The target was a YbjN domain-containing protein from Actinomycetaceae.

Target sequence: MRFLALLVEINGNFVKKGKESMGYIESNSADRLKIPTPVTQDRLKDLFNQRSWTWFVDNEGDLGGRWNGYTFYFLLTGTKQEILHILGGWGNPINPDRLPEARAFIADWHRKHLWPKVCSTLNDQGVVNIRVENTVDWESGATDEQLYQQIDCALGTGMQFFEALNEELSL

Starting nanobody sequence (numbered sequentially, not by an antibody scheme): QVQLVESGGGLVQAGGSLRLSCAASGILFEDDAVAWYRQDPGKQRALVARIKAEWFIKYDDSVKGRFTISRDNAKNTVHLQMNSLKPEDTAVYYCNAYLEETEEDYWGQGTQVTVSS

Co-folded model of the target and the binder:
């Protein structure tokens, strides 16, 4: 099984390793930088910009980006827009004859790994879709470090899963 | 030159099925958002179904469970399977592609779907 280089420089998006400023290099700047604040789409864009990651917003208003050729969407849901739901899709159709094999691999993955959540569906046209999900309820807000941790986990484990599935199915 | 061409519309009795197809030339669909819209006389176009990145699908509530959008990138086509058709599904249906890199929308000419009682 080959790991993708998690959070490293690939295809227009780079992992930015920033030093957090000591917020109180003066009087409480560290506290302000580390105070949980509400998650918003604009804040996510700012975090992506800080890492020099490119992103897009589609005509439905959904924020997305591409890492290693995989597309991920960053959806805010919940009555207060407090739930950050990160979705990634494989993009390669799977022969429906391979669905039992794929589902067995998914089940084994869930037994051995904490992330990501993996869903498979079969539509009435015989198309199999595989997606990965990472969801956190930020009702009490999040620090930038907490958001980066969710994002890095979603991207890294999602791509790791996709690559592992690709190798398992010999695609 | 980008072109989207719809096909598969027509007249069908209530309870029947139709399969709409949208073929593209001048672009490859790949990950781009492709959607089906409907237009009733005198109204704005309304989203029926959209597929993004082959796996992220959205349906209007009125068609969930009856309509299925699918993408075949090898044939550079998108389909809308319309089952259990009702007279209120009668409309002109348009294929739409949104290219995120250029932020451009493309539209087909539309195909008429008519569902008789």
């Amino acid at each position: 099984m080959r790991f993708l280089a998690l959070l490293v420089e690939i295809n227009g998006n780079f992992v930015k390793k920033g030093k957090e400023s000591m917020g109180y290099i003066e009087s409480n700047s560290a506290d302000r930088l580390k105070i949980p604040t509400p998650v918003t789409q604009d804040r996510l864009k700012d975090l992506f910009n800080q890492r020099s990651w490119t992103w897009f917003v589609d005509n439905e208003g959904d924020l997305g980006g591409r890492w290693n050729g995989y597309t991920f969407y960053f959806l805010l849901t919940g009555t207060k827009q407090e739930i950050l739901h990160i979705l990634g899709g494989w993009g390669n159709p799977i022969n429906p004859d391979r669905l039992p094999e794929a589902r067995a691999f998914i089940a084994d993955w869930h037994r051995k790994h904490l992330w990501p959540k993996v869903c498979s569906t079969l539509n009435d046209q015989g198309v199999v879709n595989i997606r990965v999900e990472n969801t956190v309820d930020w009702e009490s807000g999040a620090t930038d470090e907490q958001l980066y941790q969710q994002i890095d986990c979603a991207l890294g484990t999602g791509m790791q899963f996709f690559e592992a599935l690709n190798e398992e199915l010999s695609l | 030159q980008v072109q989207l061409v719809e096909s598969g519309g027509g007249l069908v009795q209530a309870g029947g099925s139709l399969r709409l197809s949208c073929a593209a030339s001048g672009i490859l669909f790949e990950d781009d958002a492709v959607a089906w819209y409907r237009q009733d006389p005198g109204k704005q176009r309304a989203l029926v179904a959209r597929i993004k990145a082959e796996w992220f699908i959205k349906y209007d509530d009125s068609v969930k469970g009856r309509f299925t959008i699918s993408r075949d990138n090898a044939k550079n086509t998108v389909h809308l399977q319309m089952n259990s058709l009702k007279p209120e599904d009668t409309a002109v249906y348009y294929c739409n592609a949104y290219l995120e890199e250029t932020e451009e929308d493309y539209w087909g000419q539309g195909t008429q779907v008519t569902v008789s009682s």

All structures and binding effects below were computed, and would need experiments to confirm them.

## Mutant 1: W55Y

In the W55Y variant, the predicted bond with the target was far weaker than in the starting sequence. The binder's W55, in CDR2, had rested against target Y73, L87, G88, G89, N129 and R131. With tyrosine, no reliable binding position emerged. Glycines leave a strand's backbone exposed, and the broad indole probably covered that flat patch better than a smaller phenol could. W55 stayed.

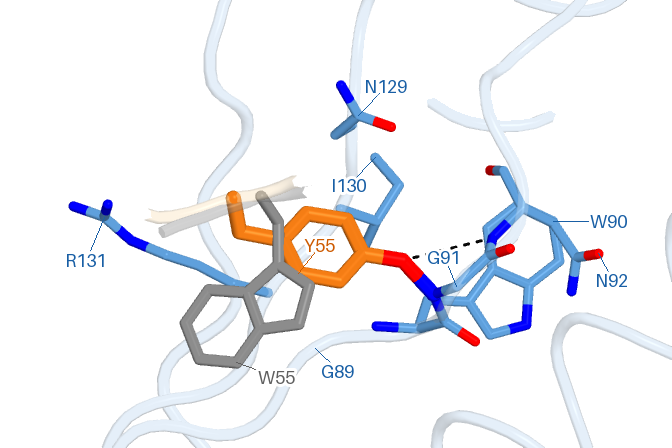
W55Y near target G89, N129 and R131, with the old side chain in gray, the new one in orange and target residues in blue. Each close-up shows one of several predicted models, with close polar atoms joined by dashes; the text counts only contacts that most of the models share.

## Mutant 2: E54D, E100P

With E54D and E100P, the binder was predicted to grip the target better. In CDR3, E100 had formed a salt bridge with target R66 but sat near the like-charged target D58. Proline gave up the bridge, kept contact with target F56 and packed against D58, which binder K52 stopped packing against. CDR2 position 54 remained marginal. Relief of charge repulsion was a plausible cause, although neither substitution was tested alone. Both entered the parent sequence.

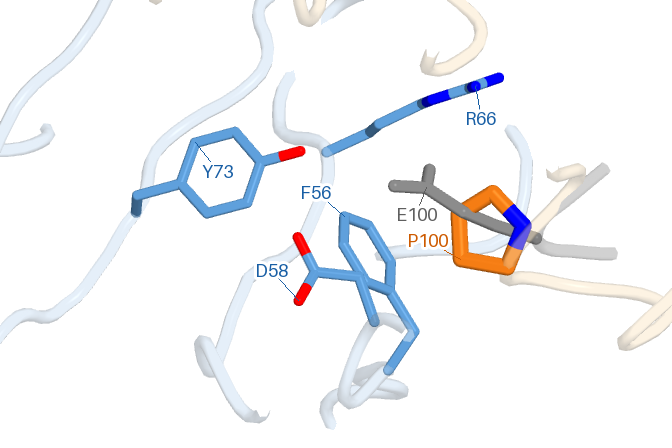
E100P with target F56, D58, R66 and Y73.

## Mutant 3: R50H, W55E, Y98N

The prediction for R50H, W55E and Y98N was strongly affinity-reducing. The complex could not be modelled with confidence. In the parent sequence, CDR2 R50 had paired with target E60, W55 had covered the patch around target G88, and CDR3 Y98 had leaned on target D58 and N59. Removing a positive charge and two aromatic side chains probably undermined several anchors at once. None was kept.

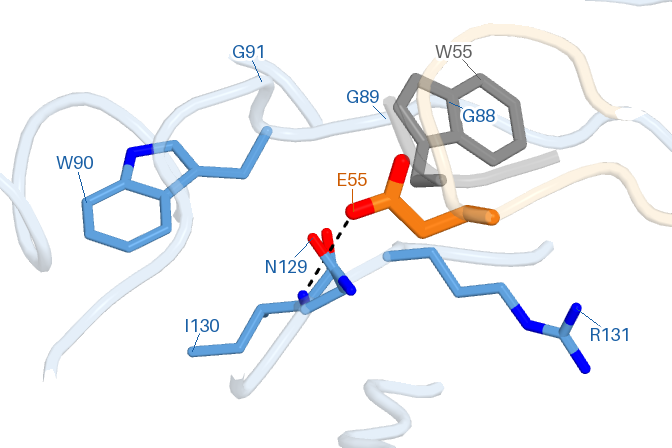
W55E with target G88, G89, N129 and R131.

## Mutant 4: E101D

The expected effect of E101D was stronger binding. In CDR3, E101 had touched target F56 and formed a salt bridge with target R66. The shorter aspartate kept only the bridge, while binder D31 lost its own pairing with R66. Aspartate may have held the charge in place with less flexibility, but the contacts alone did not explain the gain. D101 was carried forward.

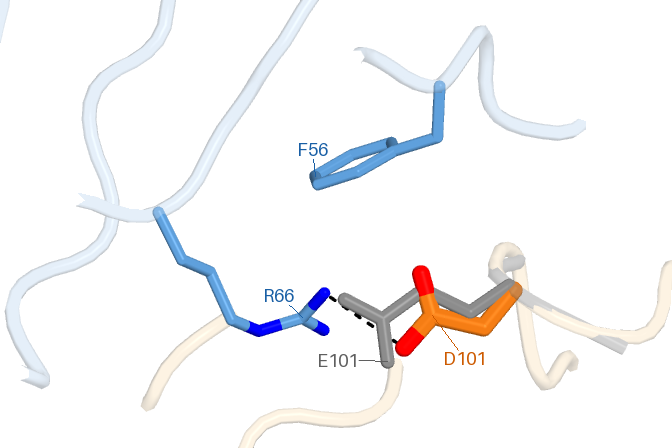
E101D beside target F56 and R66.

## Mutant 5: D32F, E104D

The variant with D32F and E104D showed better predicted binding. Neither position, in CDR1 and CDR3 respectively, made lasting contact with the target before or after. Elsewhere, binder W55 replaced binder A53 against target T71 and gained a backbone hydrogen bond to target R131. This suggested an indirect effect on how CDR2 was seated, which could not be assigned to either substitution. Both joined the parent sequence.

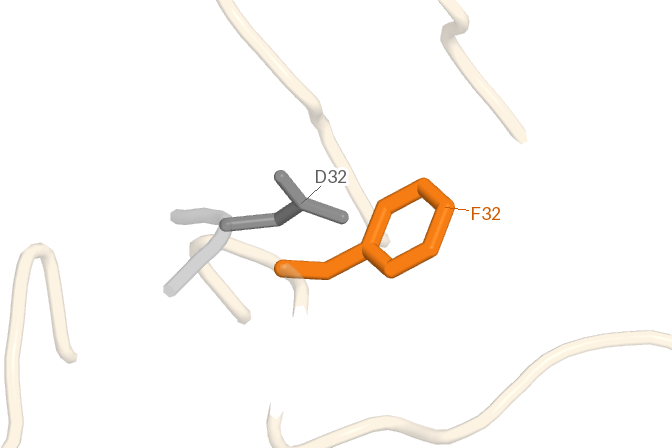
D32F, with no target residue near enough to be drawn.

## Mutant 6: K52Y, P100M

K52Y with P100M was predicted to be a major setback. CDR2 K52 had formed salt bridges with target D58, E60 and D62, whereas tyrosine only lay against target T71 and Y73. M100 retained proline's contact with target F56 but not with D58. Binder R50 switched its bridge from target E60 to D58, and binder K58 released E60. New contacts with E60 from binder Y37 and L47 apparently could not replace a charge within this acidic cluster. The mutant was dropped.

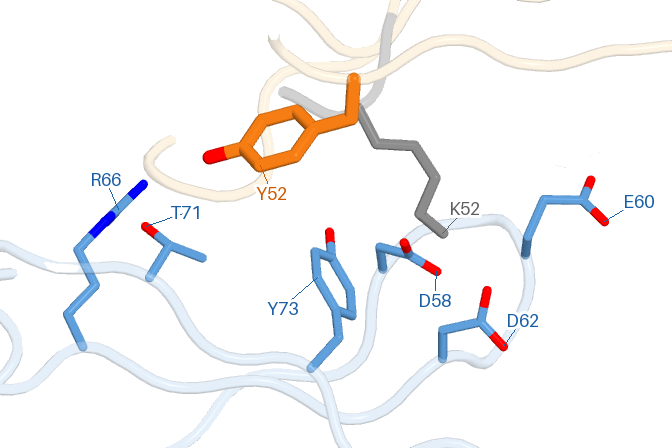
K52Y among target D58, E60, D62, T71 and Y73.

## Mutant 7: R50N, K52A, D54S

In the variant carrying R50N, K52A and D54S, the modelled bond with the target was much weaker than in the parent sequence. N50 still touched target E60 but carried no charge, and A52 only grazed target D58 and Y73. Binder K58 also lost E60. Hydrogen bonds appeared, including a backbone bond between binder S54 and target N129, but seemed a poor exchange for CDR2's salt bridges. The parent sequence was retained.

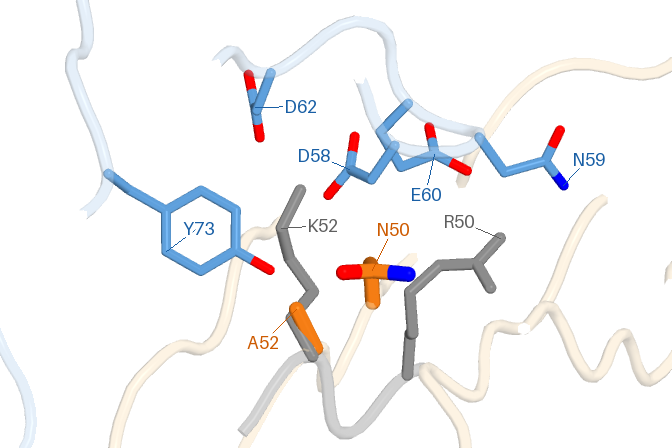
K52A and R50N with target D58, E60, D62 and Y73.

## Mutant 8: K52I, K58R, P100A

With K52I, K58R and P100A, the binder's computed grip was far worse. I52 kept lysine's packing against target Y73 but none of its salt bridges. In CDR2, R58 paired with target D62 instead of E60, and in CDR3, A100 touched only target F56. The binder shifted, and its R50 traded target E60 for D58. Again the likely lesson was that position 52 needed charge as well as packing, though the other substitutions may have contributed. All were discarded.

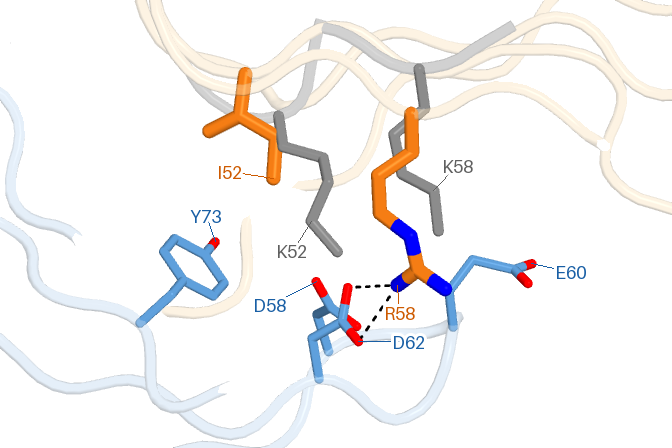
K52I and K58R with target D58, E60, D62 and Y73.

## Mutant 9: K58Y, N96T

K58Y with N96T was computed to be sharply affinity-reducing. Binder K58 had been paired with target E60, while N96, in CDR3, had only brushed target N59. The mutant had no dependable bound arrangement, so its contacts could not be read. A bulky ring beside E60 or a branched residue at the base of CDR3 could each have been responsible. Neither was adopted.

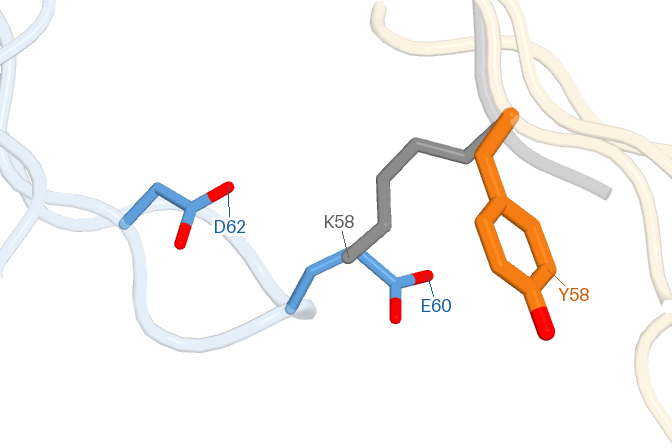
K58Y near target E60 and D62.

## Mutant 10: R50Y, N96S, L99M

The expected effect of R50Y, N96S and L99M was much weaker binding. Y50 lay against target E60 without arginine's salt bridge, and binder K52 and K58 lost their bridges to E60 too, although binder Y37 gained a hydrogen bond to it. In CDR3, S96 and M99 gave up only faint contacts with target N59 and R66. Lost charge pairing around E60 therefore seemed the likeliest cause. The parent sequence stood.

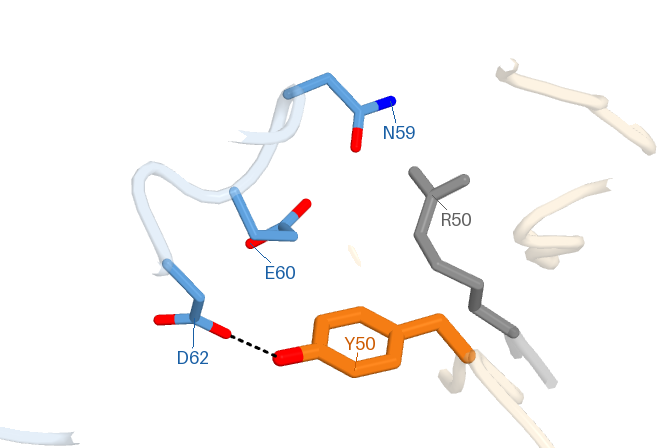
R50Y with target N59, E60 and D62.

## Mutant 11: Y98I

The Y98I variant showed far poorer predicted binding. The binder's Y98 had packed against target D58 and N59, and with isoleucine the nanobody could not be placed reliably. As a lone substitution, this tied the loss to position 98. A flat ring probably lay along this turn of the target in a way that a shorter, branched side chain could not. Isoleucine was rejected.

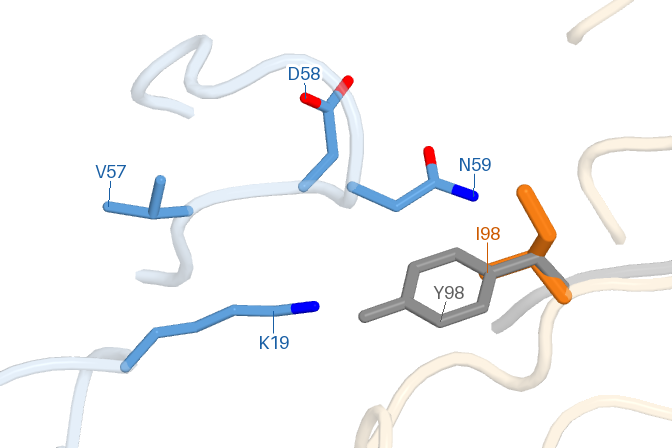
Y98I laid onto the parent's pose, with target K19, V57, D58 and N59.

## Mutant 12: K58G, Y98F, E103G

Together, K58G, Y98F and E103G were a predicted improvement. F98 preserved the packing against target D58 and N59, suggesting that the hydroxyl was dispensable. The glycines removed salt bridges, from binder K58 to target E60 and from CDR3 E103 to target K17, and binder P100 left target D58. In exchange, framework L47 settled against target E60, binder K52 packed against target D62, and binder N96 hydrogen-bonded to target N59. Trimming side chains may have let the others fit more closely. All three were carried forward.

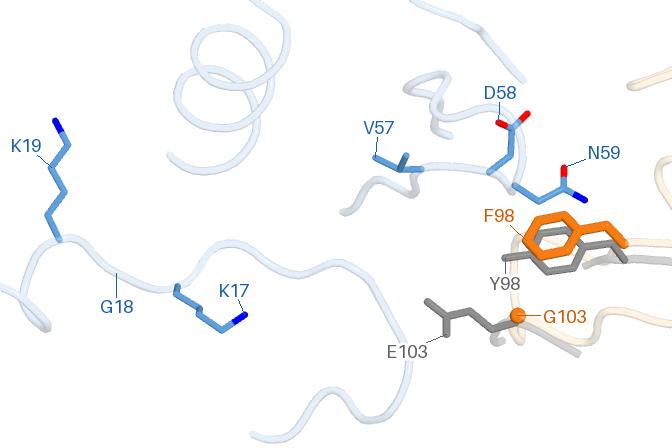
Y98F and E103G with target K17, K19, D58 and N59.

## Mutant 13: A33P, D54S, L99D

In the variant with A33P, D54S and L99D, the predicted bond was far weaker than in the parent sequence. CDR1 P33 made a new contact with target D58, while S54 remained marginal and D99 stayed off the target. The binder shifted and gained some contacts, including a bridge from its D31 to target R66, but its L47, K52 and W55 lost packing against target E60, D62 and T71, respectively. Proline's rigid backbone or the extra acid may have unsettled the loops. The mutant was set aside.

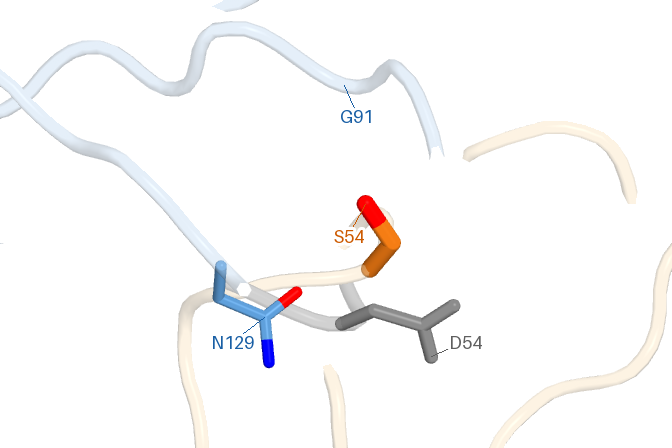
D54S near target G91 and N129.

## Mutant 14: G58K

With G58K, the binder was predicted to grip the target far worse. The restored lysine formed salt bridges with target E60 and D62 where glycine had made no steady contact, and binder R50 gained a hydrogen bond to target N59. These contacts did not explain the loss. Possibly another positive charge crowded a site already served by binder R50 and K52, or glycine permitted a better backbone shape. G58 stayed.

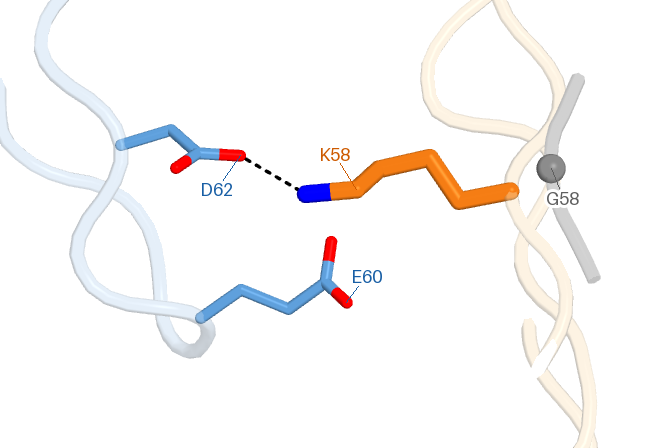
G58K beside target E60 and D62.

## Mutant 15: D54S, F98Y

The prediction for D54S with F98Y was roughly affinity-neutral. S54 rested against target G91, and Y98 covered target D58 and N59 as phenylalanine had. Other contacts were traded: binder P100 regained target D58, for example, while binder N96 lost its hydrogen bond to target N59. Unless opposing effects cancelled, either ring suited position 98, and D54S was unlikely to have driven the losses in mutants 7 and 13. The parent sequence was unchanged.

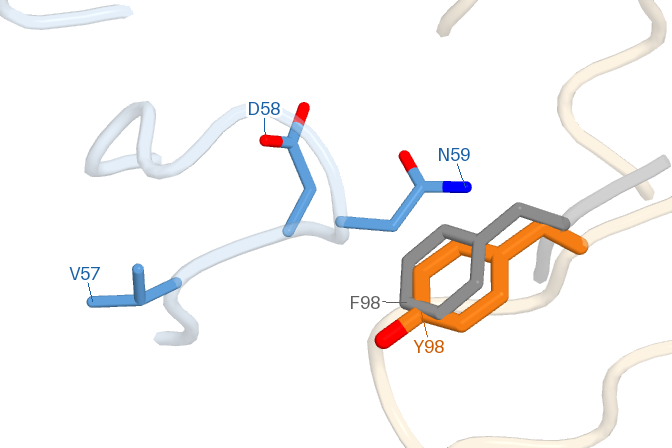
F98Y with target V57, D58 and N59.

## Final design

The best design was mutant 12, which carried D32F, E54D, K58G, Y98F, E100P, E101D, E103G and E104D. It was predicted to bind far better than the starting nanobody, through a confidently modelled interface.

Final sequence: QVQLVESGGGLVQAGGSLRLSCAASGILFEDFAVAWYRQDPGKQRALVARIKADWFIGYDDSVKGRFTISRDNAKNTVHLQMNSLKPEDTAVYYCNAFLPDTGDDYWGQGTQVTVSS

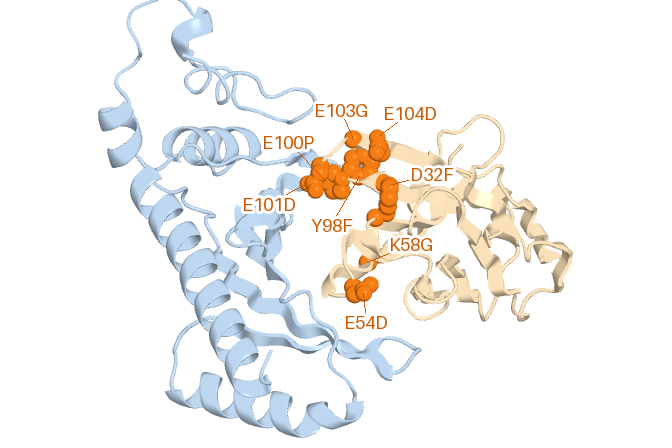
The final complex, with the target in pale blue, the binder in pale orange and side chains that differ from the start as orange spheres.

## What the predictions favored

CDR2 carried much of the interface. The predictions favored tryptophan at binder position 55, over target G88 and G89, with the binder's F56 (never varied) against target Y73, L75 and L87. They also favored positive charges at binder 50 and 52, facing the acidic cluster of target D58, E60 and D62. Every mutant that replaced either fared far worse, though always alongside other substitutions.

In CDR3, the preferred pattern was an aromatic ring at 98 against target D58 and N59, proline at 100 against target F56, and aspartate at 101 paired with target R66. The changes to avoid were a smaller side chain at binder 55, loss of the ring at 98 and loss of charge at 50 or 52. At binder 58, the final design strongly favored glycine over lysine, despite the extra salt bridges that lysine offered.